A leucine lay at the heart of this site, a greasy side chain on a helix otherwise rich in alanines and charged residues. The target was a predicted transcriptional regulator from Eubacteriales, and the binder was a nanobody. All structures and binding changes here were computed from modelled interfaces, not measured.

Target sequence: MRVKGITAKEKAEQLLRQAEAGEYLLQLRSKKGVSLAQLGEKVGVSANYLSEIERGLKVPSDLLIRELAGYYGTDENIIFKKYGKTPLAAIEEVNDNPTLQKTLTEIRRNKKLTDDQKQELYDKVYELYQEFINKGV

Starting nanobody, numbered sequentially along the chain: QVQLVESGGGLVQAGGSLRLSCAASGSTSSIKFMGWYRQAPGKERELVAAIVLRGGTTYYADSVKGRFTISRDNAKNTVYLQMNSLKPEDTAVYYCAAKRGVDDPAYWGQGTQVTVSS

This is the structural model for those sequences.
Amino acid sequence: MRVKGITAKEKAEQLLRQAEAGEYLLQLRSKKGVSLAQLGEKVGVSANYLSEIERGLKVPSDLLIRELAGYYGTDENIIFKKYGKTPLAAIEEVNDNPTLQKTLTEIRRNKKLTDDQKQELYDKVYELYQEFINKGV
Amino acid sequence: QVQLVESGGGLVQAGGSLRLSCAASGSTSSIKFMGWYRQAPGKERELVAAIVLRGGTTYYADSVKGRFTISRDNAKNTVYLQMNSLKPEDTAVYYCAAKRGVDDPAYWGQGTQVTVSS
Repeated sequence: MRVKGITAKEKAEQLLRQAEAGEYLLQLRSKKGVSLAQLGEKVGVSANYLSEIERGLKVPSDLLIRELAGYYGTDENIIFKKYGKTPLAAIEEVNDNPTLQKTLTEIRRNKKLTDDQKQELYDKVYELYQEFINKGV
Repeated sequence: QVQLVESGGGLVQAGGSLRLSCAASGSTSSIKFMGWYRQAPGKERELVAAIVLRGGTTYYADSVKGRFTISRDNAKNTVYLQMNSLKPEDTAVYYCAAKRGVDDPAYWGQGTQVTVSS
């Protein structure tokens, strides 16, 4: 019923990811040549909040990550990866497609499949997608 | 190789203060994180305070915010934990830890006992 709490090891790793991701965002802003105030006006948050994000004190929301990536002209998935977060596009695909959500849930809960067999299944799904694209659909 | 040596633990009355020190030696140049953990008998080890060495970003557990302060002496590879307004529930073994990066194992000190009497 309760989600297990984060371990002390996982907390330390989260702090380091936040710091490294914040540094990356600072580097992007420095390269763009804008102030925290200018960025905040563009993405709809305070300069102080952006400063806290860049210093690794706060984790931006998924939507803010997308807005920052759009403003900087970079792939949002690079930022999600630096925070150790699932890409927002993948979350949206699952939420928007009940059959996909059901399929992924059933695969995860299937006690007849080993973890290696589940991975093989996901690899085959990707191969099917690539075949579909190569046929010029 | 990194070695961490804690000091400054002891017995103190509730409302009192202690200052813990953690001196790092060895191959310290690539350490990015230093933190203080504590473990009371029968409880899991918890992160109490940490400093990410780039930029000096700090973290505090809610139970110690406003009472504890982590700081760093850049010249001495030493971090400190200033513990004010101590409570009996702060009684624990306090451990210093250091990490090079997210995927690297932590280095641990041997621990120092802090006992807060009522």

That leucine, the target's Leu16, initially met the binder's Phe33, Lys99 and Val102. Nearby, binder Lys32 and Arg54 formed salt bridges with target Glu20 and Glu23. Each candidate was built on the best design so far, and its replacements were kept only if it improved on that design.

The first candidate carried Gly55→Asn in CDR2 and Ala106→Pro in CDR3, where neither original residue had a steady contact. Its predicted interaction gained greatly in strength over the starting design, and both replacements were kept. Asn55 hydrogen-bonded to the backbone of target Arg55 and rested against target Leu57. Pro106 made no steady contact, so the asparagine was the likelier cause, though the two were not separated.

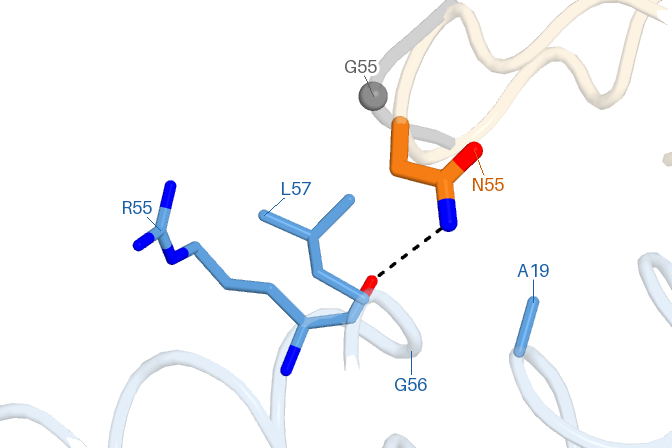
Gly55→Asn near target Arg55, Gly56 and Leu57, with the old side chain gray, the new one orange and target residues blue. In every panel, a dashed line is a polar contact in that particular model; some don't hold up in repeat predictions, and the text doesn't count them.

Next came Phe33→Tyr in CDR1, with Thr57→Ser and Tyr59→Val in CDR2. The phenylalanine had touched target Ala12 and Leu16, the threonine Leu15, and the tyrosine Ala8, Lys11, Ala12 and Leu15. Computationally, this binder bound favorably compared with the best design so far, and all three replacements were carried forward. Tyr33 retained Leu16, while Ser57 and Val59 kept their predecessors' partners. Smaller side chains may have let CDR2 sit more snugly against the helix.

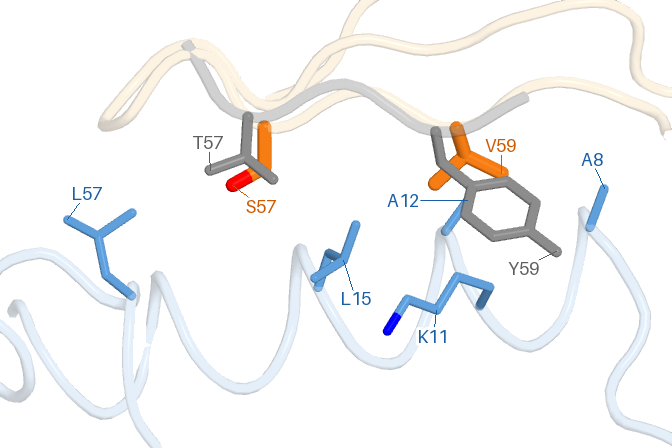
Tyr59→Val and Thr57→Ser beside target Ala8, Lys11, Ala12 and Leu15.

Ala50→Gly, Asn55→Arg and Ser57→Arg followed. Ala50 had grazed target Ala12, Ser57 had lain against Leu15, and Asn55 had bonded to the backbone of target Arg55 and Gly56 while touching Leu57. In short, the prediction was much worse. Gly50 lost steady contact, and the arginine at 57 reached target Leu15 and Leu57. The arginine at 55 lay against the target's own Arg55 without the hydrogen bonds, probably a poor exchange.

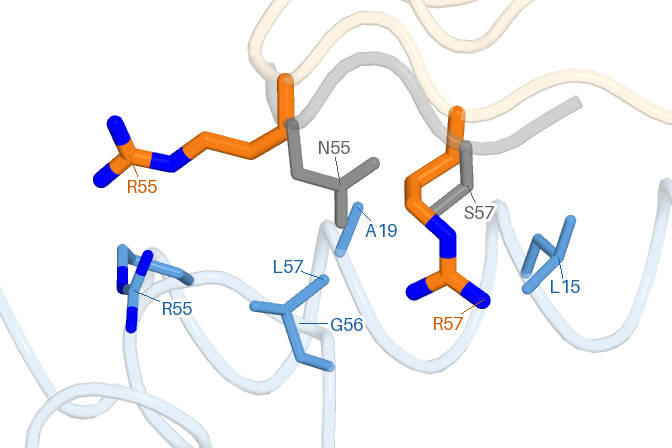
Asn55→Arg and Ser57→Arg near target Leu15, Arg55 and Leu57.

Another candidate combined Ser57→Thr, at the contact with target Leu15, and Val102→Ile in CDR3, where valine had covered target Glu13, Leu16, Arg17 and Glu20. Set against the best design so far, it was a weaker predicted binder. Thr57 only brushed Leu15 and Leu57, and Ile102 lost Arg17. Even an extra methyl group may have been awkward at one of these positions.

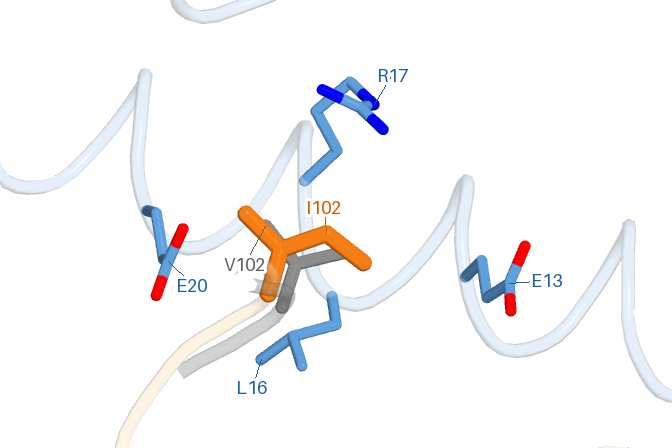
Val102→Ile against target Glu13, Leu16, Arg17 and Glu20.

Ala50→Pro, Arg100→Ile and Gly101→Glu replaced residues with only light contacts, respectively to target Ala12, to Glu20, and to Leu16 and Glu20. This variant was expected to bind less strongly than the best design so far. Pro50 pressed against Ala12, but Ile100 had no steady partner and Glu101 brought a negative charge close to Glu20. Repulsion was a plausible cause.

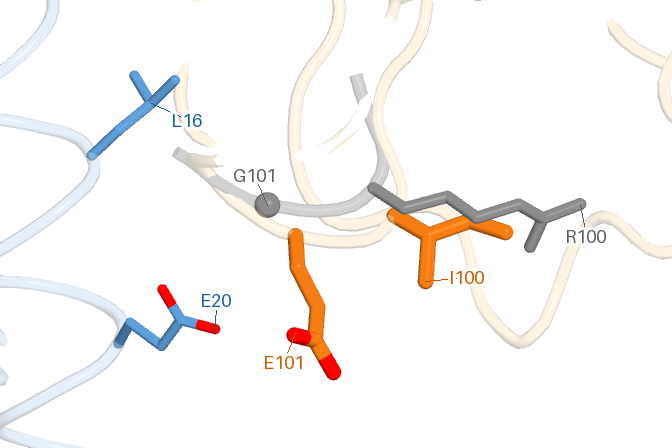
Gly101→Glu and Arg100→Ile near target Leu16 and Glu20.

Arg54→Asn, Thr58→Arg and Asp103→Ser came next. Arg54 had lain along target Ala19 and Glu23 and bonded to the backbone of target Glu54. Thr58 had skimmed Leu15, and Asp103 had paired with Arg17. The modelled interaction lost strength. Asn54 made only faint contacts, Arg58 still skimmed Leu15, and Ser103 gave up the salt bridge, which may have contributed to the decline.

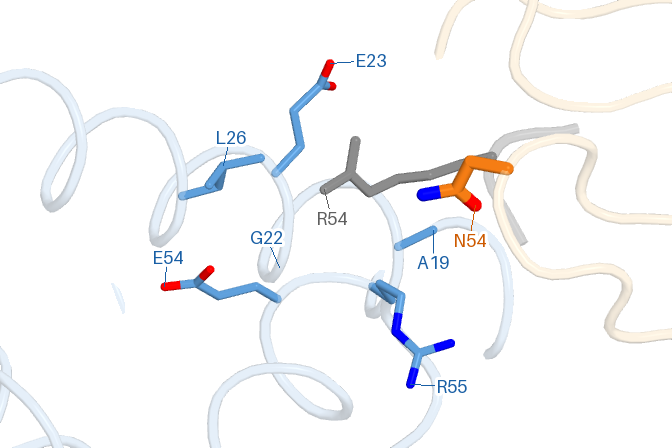
Arg54→Asn near target Ala19, Glu23, Glu54 and Arg55.

Lys32→Asn altered the CDR1 residue that bridged target Glu20 and Glu23, while Arg54→Ser altered the neighbor of Ala19 and Glu23. Computationally, the binder bound comparably to the best design so far, which stayed in place. Asn32 settled on target Leu16, and Ser54 hardly reached Ala19. Neither positive charge seemed indispensable, although the new Leu16 contact may have offset a loss.

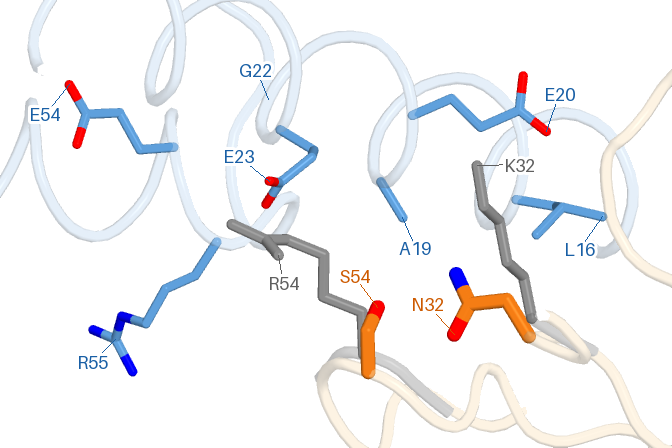
Arg54→Ser and Lys32→Asn near target Leu16, Ala19, Glu20 and Glu23.

Asn55→Gly, Ser57→Ile and Val59→Tyr changed the binder's contacts with the target's loop, with Leu15, and with the patch from Ala8 to Leu15. The computed verdict was far worse. The pose shifted, Gly55 made no hydrogen bonds, Ile57 lay on target Gly56 and Leu57, and Tyr59 held only Lys11 and Leu15. Losing the loop anchor while adding bulk may have dislodged CDR2.

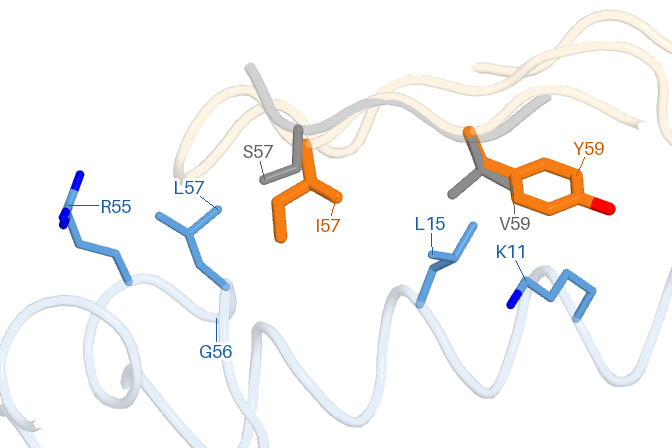
Val59→Tyr and Ser57→Ile near target Lys11, Leu15, Gly56 and Leu57, with the old binder laid onto the new pose.

Asn55→Gly and Val59→Tyr, at the same loop and helix contacts, were then paired with Thr28→Ile, at a CDR1 position with no steady partner. This variant was a much weaker predicted binder than the best design so far. Ile28 likewise found no partner, Gly55 scarcely met target Arg55, and Tyr59 kept only Lys11. Evidently such a loss did not require isoleucine at 57.

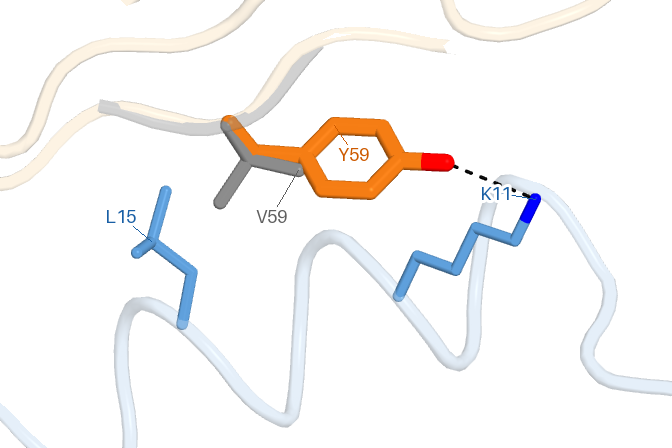
Val59→Tyr near target Lys11 and Leu15, with the old binder laid onto the new pose.

Tyr33→Trp enlarged the residue on target Leu16, and Val59→Arg replaced the one spanning Ala8, Lys11, Ala12 and Leu15. The variant was modelled to bind less strongly. Trp33 added Ala12, but Arg59 kept only Lys11 and Ala12. A long, positive side chain probably suited this largely nonpolar patch poorly, especially beside a lysine.

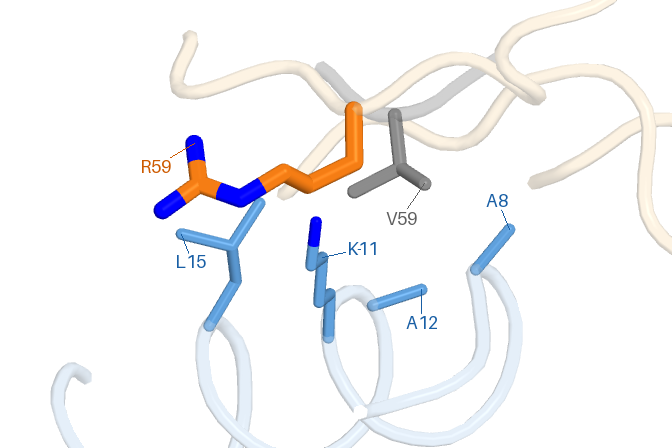
Val59→Arg beside target Ala8, Lys11, Ala12 and Leu15.

Arg54→Ser, Asn55→Ala and Gly101→Tyr changed the partner of target Ala19 and Glu23, the loop-bonding asparagine, and a glycine grazing Leu16 and Glu20. The predicted interaction lost a great deal of strength. Ser54 and Ala55 made only glancing contacts, while Tyr101 lay against Glu20 and binder Val102 lost its packing there. Since Ser54 had been tolerated alongside Asn32, suspicion fell on the other two replacements.

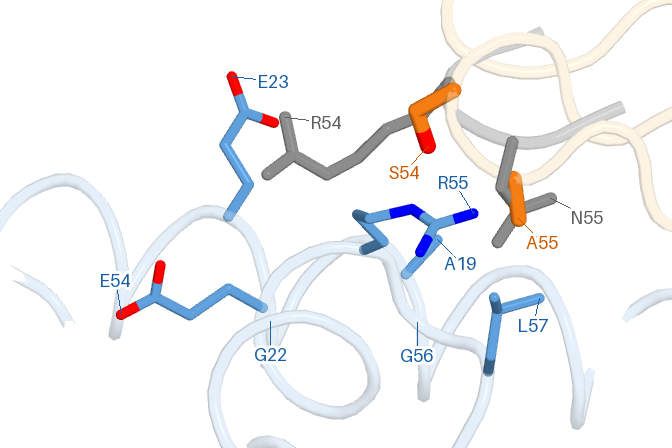
Arg54→Ser and Asn55→Ala near target Ala19, Glu23, Arg55 and Leu57.

Tyr33→Val and Val52→Asp both involved target Leu16, which the tyrosine had touched and the CDR2 valine had covered along with Leu15. Computationally, this binder bound unfavorably compared with the best design so far. Val33 kept Leu16, but Asp52 only brushed Leu15 and Ala19. A carboxylate gives up water reluctantly, so it was probably a poor match for the leucines.

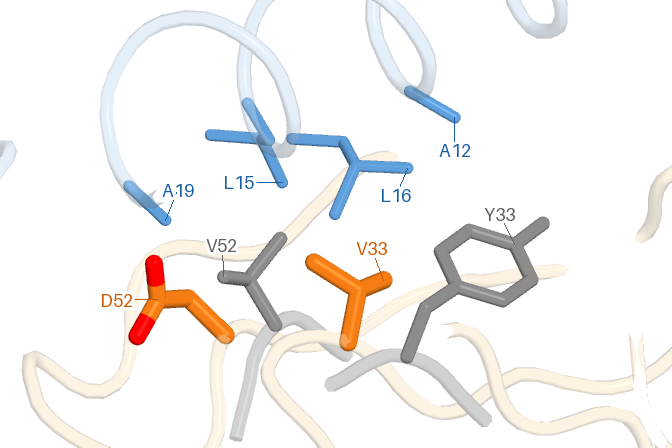
Val52→Asp and Tyr33→Val near target Ala12, Leu15, Leu16 and Ala19.

Lys32→Arg and Val52→Met replaced the partners of the target's two glutamates, Glu20 and Glu23, and its two leucines, Leu15 and Leu16. In a word, the prediction was neutral, and neither was kept. Arg32 preserved both salt bridges and added Leu16, while Met52 covered both leucines. Conserving charge and nonpolar character apparently sufficed to hold the interface.

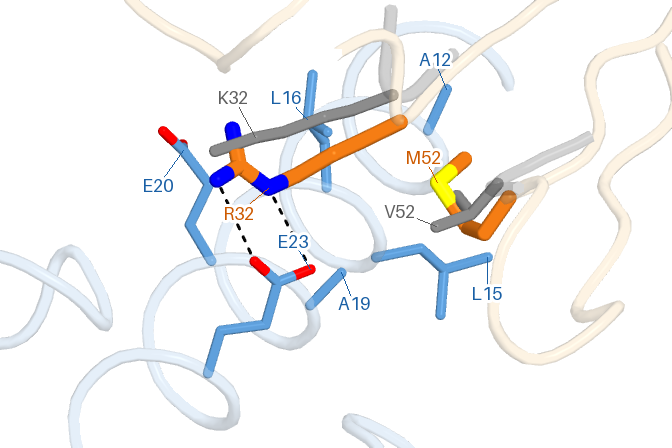
Lys32→Arg and Val52→Met beside target Leu15, Leu16, Glu20 and Glu23.

Asn55→Ser and Val59→Tyr revisited the bonds to the target's loop and the packing from Ala8 to Leu15. Against the best design so far, this was a far weaker binder in the model. Ser55 touched target Gly56 without the hydrogen bonds, and Tyr59 lost Leu15. Serine, though polar, may have been too short to stand in for asparagine.

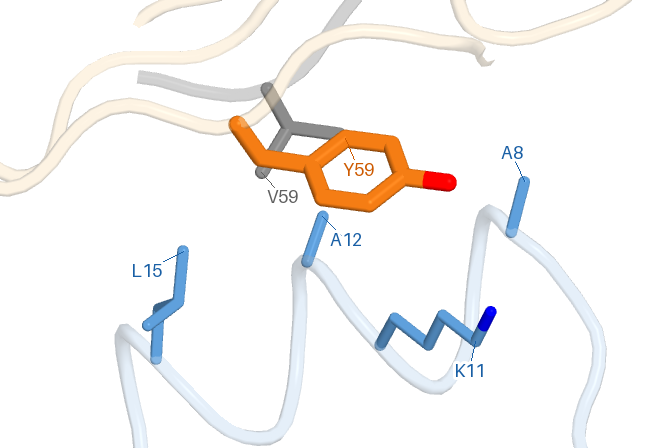
Val59→Tyr beside target Ala8, Lys11, Ala12 and Leu15.

Ala50→Arg and Arg54→Lys altered a light contact with target Ala12 and the contacts with Ala19, Glu23 and Glu54. The variant was predicted to bind far less strongly. It could not be placed reliably on the target, so contacts offered no explanation. Crowding by arginine at 50 was one possibility.

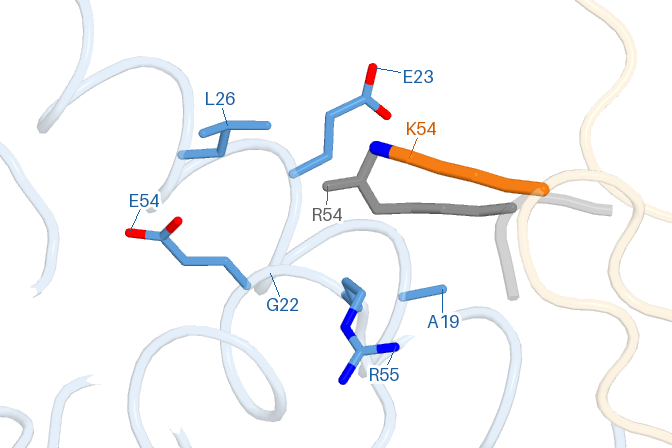
Arg54→Lys near target Ala19, Glu23 and Glu54, with the variant laid onto the earlier design's pose.

Asn55→Ser and Val59→Tyr, again at the loop and helix contacts, were joined by Gly101→Ser, where glycine had skimmed target Leu16 and Glu20. The computed interaction weakened sharply. Ser101 behaved like the glycine, Ser55 touched only target Gly56, and Tyr59 held just Ala8 and Lys11. Tyr59 had been present in the first candidate, which bound well with Asn55 in the model, so the missing asparagine probably mattered more.

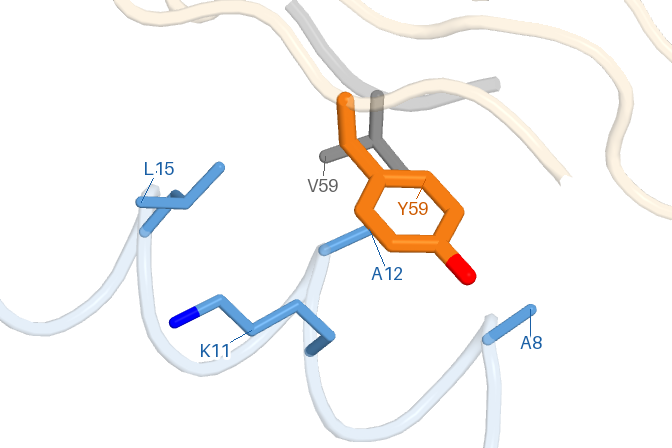
Val59→Tyr near target Ala8, Lys11, Ala12 and Leu15.

Ser57→Thr and Val59→Gly replaced two residues that shared target Leu15, the valine also covering Ala8, Lys11 and Ala12. Computationally, the binder compared very unfavorably with the best design so far. Thr57 moved to target Arg55, and Gly59 had no steady contact. Without a side chain at 59, the helix patch was presumably left uncovered.

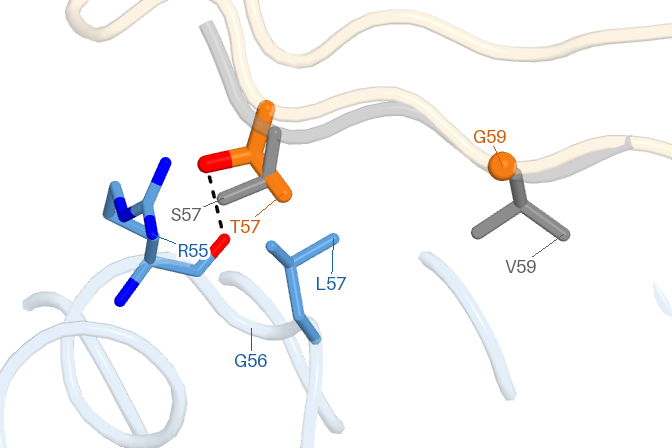
Val59→Gly and Ser57→Thr with target Arg55, Gly56 and Leu57, the old binder laid onto the new pose.

Ala50→Gln, Asn55→Leu and Val59→Ser changed the residues facing target Ala12, the loop backbone and the helix patch. The predicted result was far worse. No trustworthy pose emerged, leaving the cause uncertain, although leucine's side chain could not have supplied asparagine's hydrogen bonds.

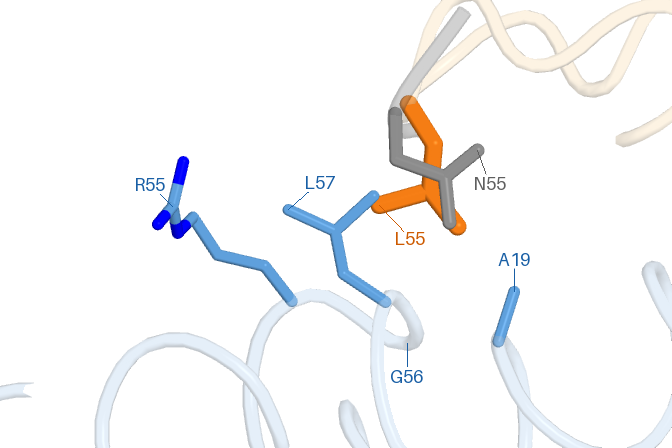
Asn55→Leu near target Arg55, Gly56 and Leu57, with the variant laid onto the earlier design's pose.

The overall best was the second candidate, carrying Phe33→Tyr, Gly55→Asn, Thr57→Ser, Tyr59→Val and Ala106→Pro. It was predicted to bind far better than the start, with moderate confidence in its interface.

Final sequence: QVQLVESGGGLVQAGGSLRLSCAASGSTSSIKYMGWYRQAPGKERELVAAIVLRNGSTVYADSVKGRFTISRDNAKNTVYLQMNSLKPEDTAVYYCAAKRGVDDPPYWGQGTQVTVSS

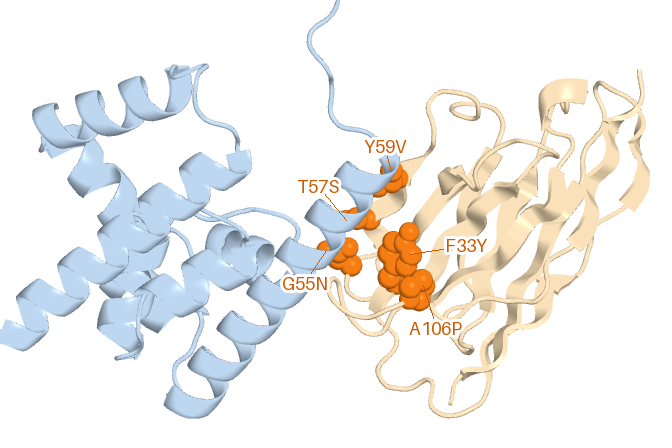
The final complex, with the target pale blue, the binder pale orange and side chains that differ from the start as orange spheres.

The predictions favored a binder that gripped both the target's helix and its neighboring loop. The strongest pattern was asparagine at binder position 55, bonding to the backbone of target Arg55 and Gly56; every candidate that replaced it fared far worse, though always with other replacements. Along the helix, they favored compact valines at 59 and 102, small residues at 50 and 57, and nonpolar cover for target Leu15 and Leu16 from Val52 and Tyr33. Lys32, Arg54 and Asp103 complemented the charged rim, although the first two could be replaced together without a predicted cost. The choices to avoid, all inferred from combined replacements, were bulk at 50 or 57, arginine or glycine at 59, and acidic residues facing the target's leucines or Glu20.